Nanobody substitutions against the FAD assembly factor SdhE

The starting design is a 126-residue nanobody lying across a mostly helical face of SdhE from Flavihumibacter solisilvae. All structures and binding effects here come from computation, not measurement.

Target: MDSNKQKIKDIMGYCTISPRMVTILERFFLKIARDEEIKELDDWMHECLEHDQLFDLMIDENRDGSLSAIIPMLRKIANRQAGTESRAKKIMRLLFGENS

Starting design: QVQLVESGGGLVQAGGSLRLSCAASGNIGSINSMGWYRQTPGSQRELVATIRLRDIGEAGNTNYVDSVKGRFTISGDNAKNTVYLQMSSLKPEDTAVYYCNLKEFGIPSSPFARYWGQGTQVTVSS

Folding the sequences together gives this model.
């Protein structure tokens, strides 16, 4: 059993990640992230403990040569979360209206 | 080329307090964050608290695992590259080796670096 994959899935039950942030993380570990993206990563990492935990697990997976399997999983999670958030925002607009 | 030295661990009765310190020395670059992890035998290290040193004194620059919220406080002294973990209302389940962690991000495009200390034992007796 890949314990780090399962740990990442468990962490993602308590936090969210945007598809953009998954892309930034991928670019960071490929060493092609721009300075602006590194600033975004730094801010994201400090938003909550779960983001720092996720980042640490990804560092370990990258060291072990296993990150290539983690990125697609994380992107699927991010895309699913973005869809759920979009539906929630639509429901809030329908229920409470955005006055303009 | 960064060295992290933890201190302040020891034996304490349940309900007691300890203050851990971690000093960073050596060729220190741009520190992004420092934090405390803990580990019991047979388990992986678990994150306890983090602090963003560049933002010391700003709201939201610290994070804690739920099990220590309200009992532990992380703080830092940016001029000394040192962080502290004030542990209060200690419980036997807080017994662990506590490790200091330091992460550096370099801008422009400096290599990422992560450093660990050797650990300090905290033992909480019932």
């Amino acid at each position: 059993m890949d314990s780090n994959k399962q740990k990442i899935k468990d962490i993602m039950g308590y936090c969210t990640i945007s598809p953009r942030m998954v892309t930034i993380l991928e670019r960071f570990f490929l060493k092609i992230a721009r300075d602006e993206e590194i600033k975004e990563l730094d801010d994201w990492m400090h938003e909550c403990l779960e983001h720092d935990q996720l980042f640490d697990l990804m560092i370990d997976e990258n060291r072990d040569g296993s990150l290539s399997a983690i990125i697609p999983m994380l992107r699927k999670i991010a895309n699913r979360q973005a869809g759920t958030e979009s539906r929630a925002k639509k429901i809030m607009r329908l229920l409470f209206g955005e006055n303009s | 080329q960064v060295q992290l030295v933890e201190s302040g661990g020891g034996l304490v009765q349940a309900g007691g307090s300890l203050r851990l310190s971690c000093a960073a020395s050596g060729n220190i670059g741009s520190i992004n964050s420092m934090g405390w992890y803990r580990q019991t035998p047979g388990s992986q290290r678990e994150l306890v608290a983090t602090i963003r040193l560049r933002d010391i004194g700003e709201a939201g620059n610290t994070n804690y695992v739920d099990s220590v919220k309200g009992r532990f406080t992380i703080s830092g002294d940016n001029a000394k590259n040192t962080v502290y973990l004030q542990m209060s209302s200690l419980k036997p389940e807080d017994t662990a080796v506590y490790y200091c962690n330091l992460k550096e991000f370099g801008i422009p495009s400096s290599p990422f670096a992560r450093y660990w200390g050797q650990g300090t034992q905290v033992t909480v007796s019932s």

Numbering is sequential along each chain, not by an antibody scheme. In CDR3, the binder's F105 and F112 cover a hydrophobic patch formed by target F28, M45, F55 and I59, while K103 and R114 pair with nearby aspartates. In CDR2, R52 and R54 form salt bridges to target D42, and R52 also to D43. Framework residues L47, N63 and V65 rest on target L49. This design is the first incumbent, the best so far, from which candidates are made.

The first candidate is N32->Y/I107->V/F112->W. N32 has no steady contact, I107 lies against target D35 and K39, and F112 covers target F28, F55 and I59. With these substitutions, the binder is predicted to bind less tightly. Y32 finds no partner, V107 loses contact, and W112 trades target F55 for F29. Valine may be too short and tryptophan too broad, though their effects cannot be separated.

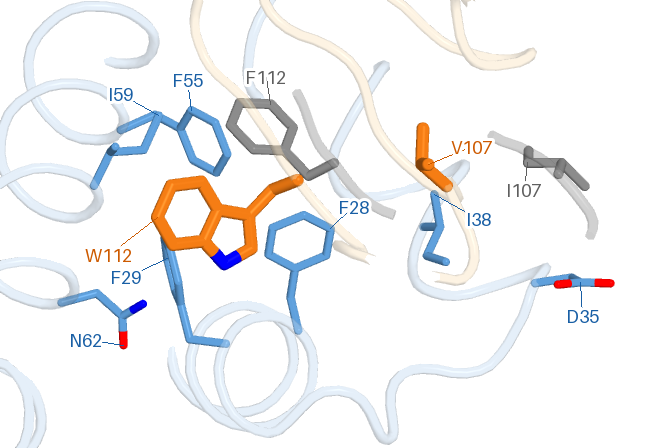
F112->W and I107->V near target F28, D35, F55 and I59, with old side chains gray, new ones orange and target residues blue. The close-ups each come from a single predicted structure, whose polar contacts are dashed; the description keeps to bonds found in a majority of the models.

Next comes P108->L/F112->D/R114->Y. P108 grazes target D35, F112 sits on the hydrophobic patch, and R114 pairs with target D56 and D60 while touching I59. The predicted affinity trails the incumbent's by a wide margin. The variant cannot be placed reliably on the target. One plausible cause is D112, which brings a negative charge to a greasy patch bordered by acids.

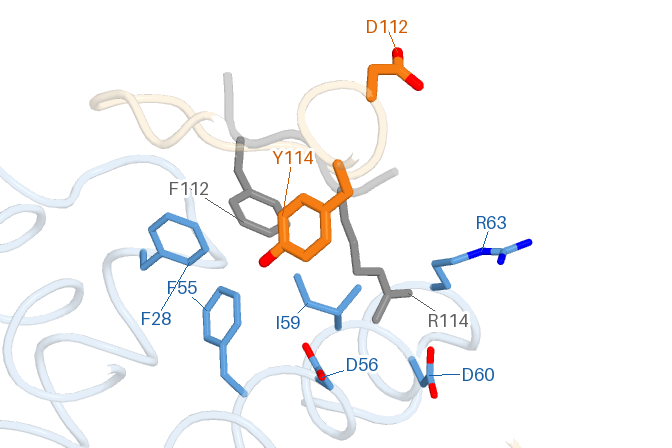
R114->Y and F112->D beside target F28, F55, D56, I59 and D60.

F105->W/F112->P/R114->S changes both CDR3 phenylalanines and the same arginine. F105 lies among target F28, D42, M45 and F55. This variant's affinity is estimated to be far lower than the incumbent's. W105 keeps those neighbors and adds target L41, but P112 gives up F55 and I59. S114 hydrogen-bonds to target D56, while the binder's Y37 stops doing so. Proline probably covers the patch poorly and may distort the loop.

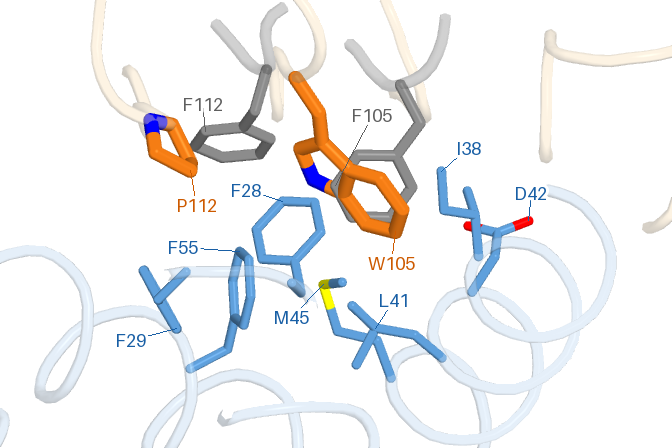
F105->W and F112->P among target F28, L41, M45, F55 and I59.

K103->S/F105->S/F112->L/R114->L also alters K103, which touches target M45 and F55 and forms salt bridges to D52 and D56. If these substitutions go ahead, the incumbent is expected to remain much the better binder. No dependable pose emerges. The serines likely remove too much hydrophobic surface, along with a well-placed charge.

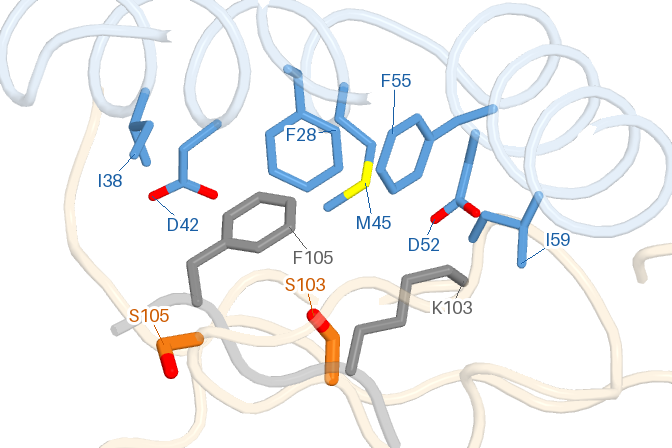
F105->S and K103->S laid onto the earlier design's pose, near target F28, M45, D52 and F55.

In R52->P/S109->N, the arginine lies along target H46 and pairs with D42 and D43, while S109 only brushes target D35. After the change, the modelled binder holds on far more loosely than the incumbent does. P52 retains only H46, and N109 has no steady contact. The lost charge pairing is the likeliest cause, perhaps with backbone strain from proline.

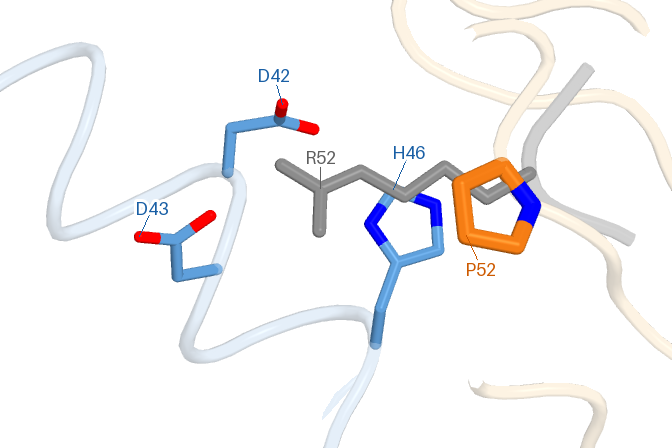
R52->P opposite target D42, D43 and H46.

Here S109->R/F112->L is examined, replacing the serine near target D35 and the phenylalanine on F28, F55 and I59. Predicted binding is essentially unaffected, and the incumbent stays. R109 hydrogen-bonds to the backbone of target A33 and touches I38, with no evident net gain. L112 keeps the phenylalanine's partners, suggesting that an aromatic ring is unnecessary there.

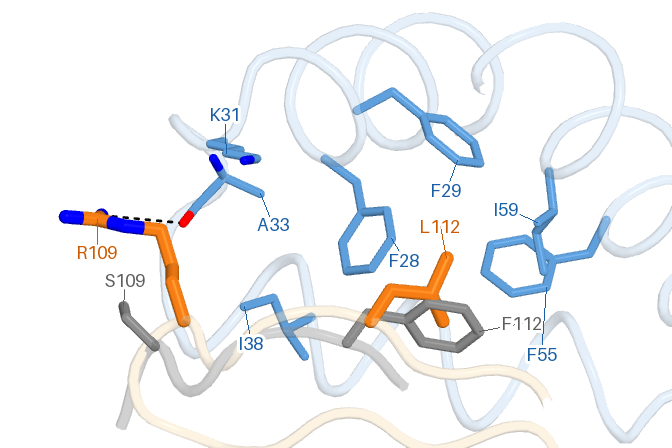
F112->L and S109->R near target F28, A33, I38, F55 and I59.

The next candidate is M34->L/S110->A/P111->T/F112->L. Of the old residues, only F112, on the hydrophobic patch, has steady target contacts. With these substitutions, the binder is predicted to bind more tightly, and it becomes the incumbent. L112 again preserves the packing, A110 meets target I38, and L34 and T111 make no steady contact. The binder's N32 gains a backbone hydrogen bond to target H46, and S33 a hydrogen bond to target D52. Subtle loop reshaping may help, but no substitution can be credited alone.

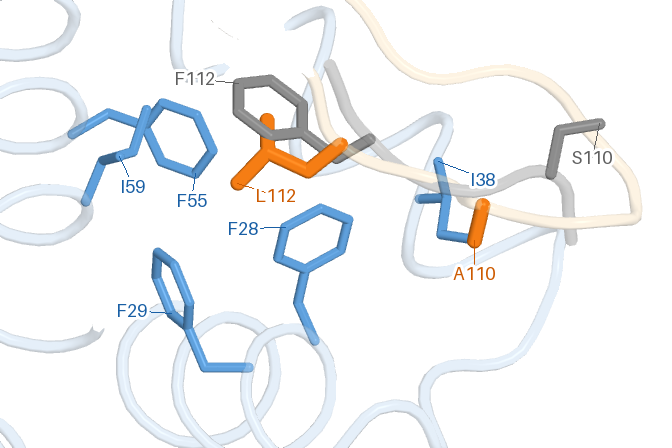
F112->L and S110->A near target F28, I38, F55 and I59.

S33->K/R52->N replaces a serine that touches target M45, H46 and D52, along with the arginine paired to target D42 and D43. The computed affinity falls far short of the incumbent's. K33 forms a salt bridge to target D52 and N52 hydrogen-bonds to H46, but the arginine's salt bridges and the N32 backbone bond disappear. The new charge apparently does not compensate, and lysine may crowd CDR1.

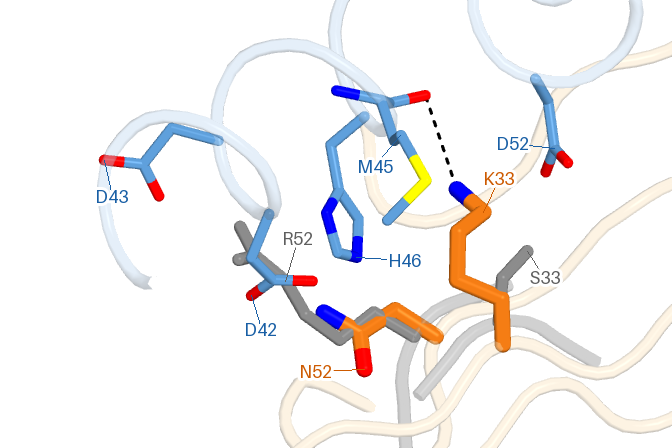
S33->K and R52->N around target D42, D43, H46 and D52.

S33->R/R114->K changes that same serine and the arginine paired with target D56 and D60. This variant's affinity is estimated to be much lower than the incumbent's. K114 preserves the pairing, and R33 adds salt bridges to target D42 and D52, so the new contacts do not explain the result. The N32 backbone bond is lost again, hinting that a long side chain at 33 displaces its neighbors.

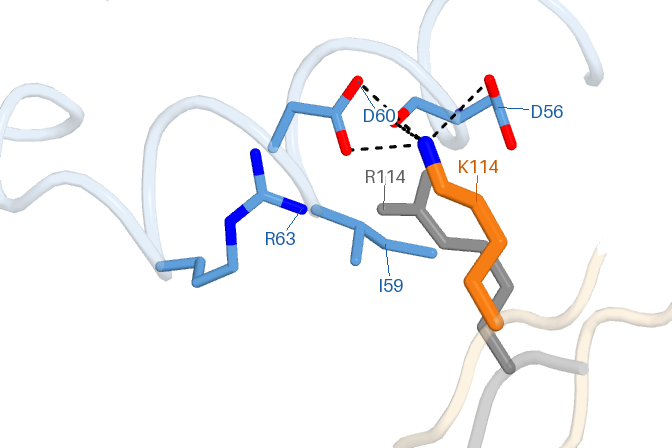
R114->K beside target D56, I59, D60 and R63.

In N32->G/I107->L, the asparagine bonds through its backbone to target H46, and the isoleucine touches target D35, I38 and K39. If this pair goes ahead, the incumbent is predicted to be outperformed, so the candidate takes its place. G32 makes backbone hydrogen bonds to target D42 as well as H46, and L107 keeps D35 and I38. Having no side chain, glycine may let CDR1 settle closer, though leucine could also contribute.

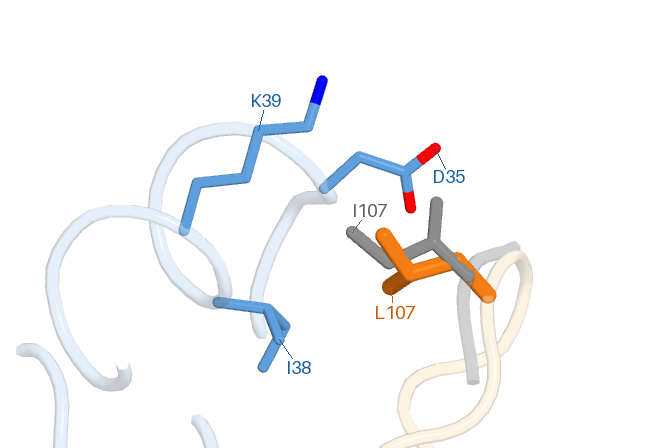
I107->L near target D35, I38 and K39.

G32->M/S33->W/I51->S/L112->M follows. G32 has its backbone bonds, S33 touches target H46 and D52, I51 grazes H46, and L112 covers the hydrophobic patch. After these substitutions, the modelled grip is far looser than the incumbent's. W33 spreads over target D42, M45 and H46, but M32 loses the backbone bonds and M112 lets go of F55. S51 still only skims H46. Bulk in CDR1 probably obstructs its close approach.

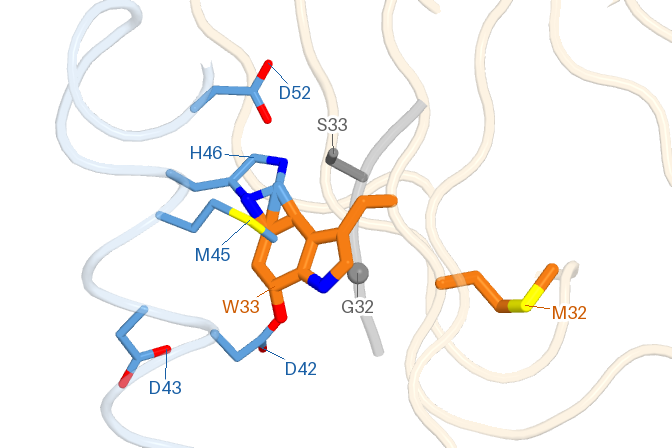
S33->W and G32->M near target D42, M45, H46 and D52.

Here G32->Y/L107->H is examined, altering the glycine bonded to target D42 and H46 and the leucine on target D35 and I38. Predicted binding is diminished. Y32 merely brushes H46, and H107 merely brushes D35. The binder's S33 and R52 gain hydrogen bonds to H46, but these seem a poor exchange for the backbone bonds and leucine packing.

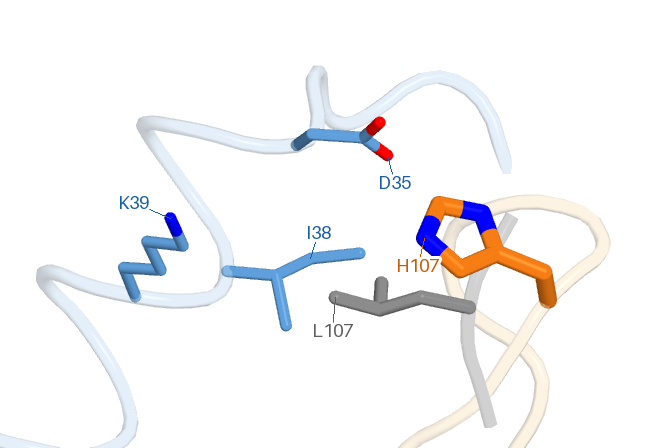
L107->H near target D35, I38 and K39.

G32->A/L107->I/P108->A changes the same two positions and the proline at the edge of target D35. With these substitutions, the binder is expected to bind less tightly. Even alanine at 32 lacks the backbone bonds, which supports a need for glycine's small size or flexibility. A108 makes no steady contact, and both I107 and the binder's A110 lose target I38, so CDR3 may share the blame.

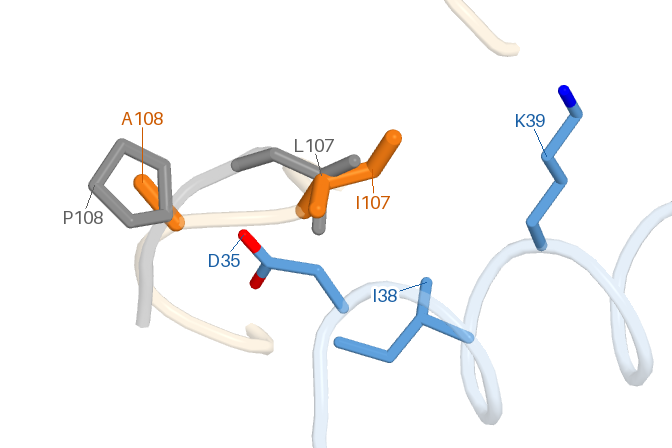
L107->I and P108->A near target D35, I38 and K39.

In I51->R/K103->N/R114->Y, I51 is barely in reach of target H46, K103 pairs with target D52 and D56 while lying on F55 and I59, and R114 pairs with D56 and D60. The predicted affinity trails the incumbent's badly. No trustworthy pose is found. Removing both positive charges from this acidic stretch may be responsible, or arginine at 51 may disturb the nanobody's fold.

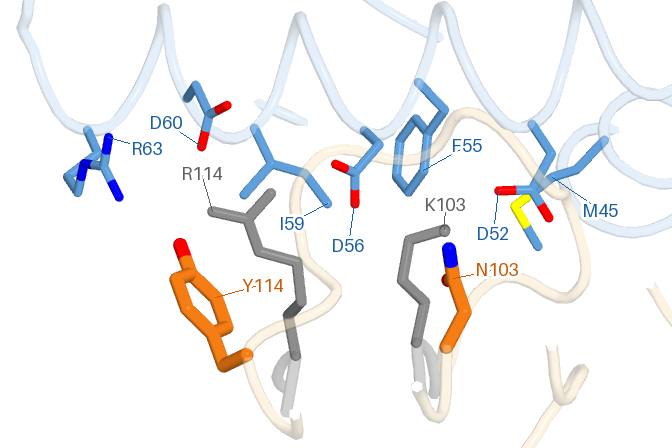
R114->Y and K103->N laid onto the earlier design's pose, near target D52, F55, D56 and D60.

Then comes I31->L/F105->L/R114->Q. I31 touches target D42, and F105 nests among target F28, I38, L41, D42, M45 and F55. R114 pairs with target D56 and D60 but also lies near the like charge of target R63. This variant's affinity is estimated to be higher than the incumbent's, and it is carried forward. Both leucines keep their predecessors' partners, and A110 gains target K31. Q114 only grazes target D56 and I59, so the arginine's salt bridges appear dispensable here. Relieved repulsion or a better fit at 105 could account for the gain.

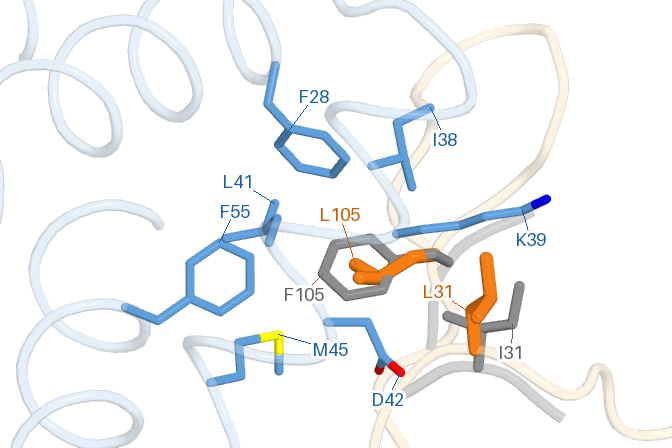
F105->L and I31->L among target F28, I38, L41, D42, M45 and F55.

L31->F/L105->Y/G106->T/L112->G replaces the leucine on target D42, the leucine nested in the hydrophobic patch, a glycine skimming target I38, and the leucine on F28 and I59. If it goes ahead, the incumbent is predicted to be the better binder by far. F31 adds target I38 and K39, but Y105 loses L41, and neither T106 nor G112 holds any contact. The binder's G32 loses its bond to target H46, and R52 its salt bridge to D42. Uncovering the patch at 112 probably hurts, and the larger rings may shift the loops.

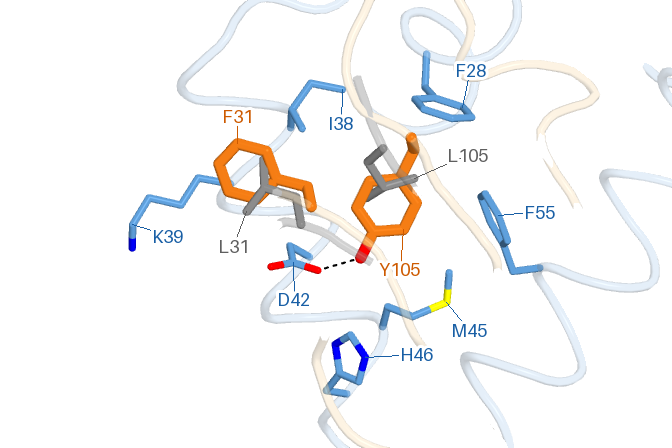
L105->Y and L31->F near target F28, I38, K39, D42 and M45.

The best design overall carries I31->L/N32->G/M34->L/F105->L/I107->L/S110->A/P111->T/F112->L/R114->Q. It has a confidently modelled interface and is predicted to bind far better than the starting design.

Final design: QVQLVESGGGLVQAGGSLRLSCAASGNIGSLGSLGWYRQTPGSQRELVATIRLRDIGEAGNTNYVDSVKGRFTISGDNAKNTVYLQMSSLKPEDTAVYYCNLKELGLPSATLAQYWGQGTQVTVSS

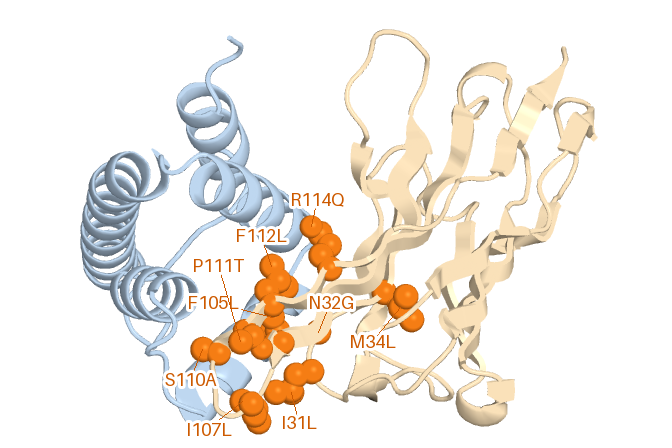
The whole final complex, with the target pale blue, the binder pale orange and side chains that differ from the start as orange spheres.

For this target, the predictions favor a binder that covers the hydrophobic surface around F28, I38, M45, F55 and I59 with moderately sized side chains: leucine at binder positions 105, 107 and 112, and alanine at 110. They favor glycine at 32, whose backbone bonds to target D42 and H46, with a small serine at 33. Positive charge is favored at R52, facing target D42 and D43, and at K103, facing target D56, whereas 114 can be neutral. The framework contacts with target L49 and D56 remain in the final design, although those binder positions are never varied.

The predictions disfavor bulk at 32 or 33, loss of R52 or K103, serine or larger rings at 105, and aspartate, proline or glycine at 112. Because every candidate combines substitutions, these preferences are inferences. Extra side-chain contacts repeatedly fail to improve predicted binding when the close CDR1 backbone contact is lost.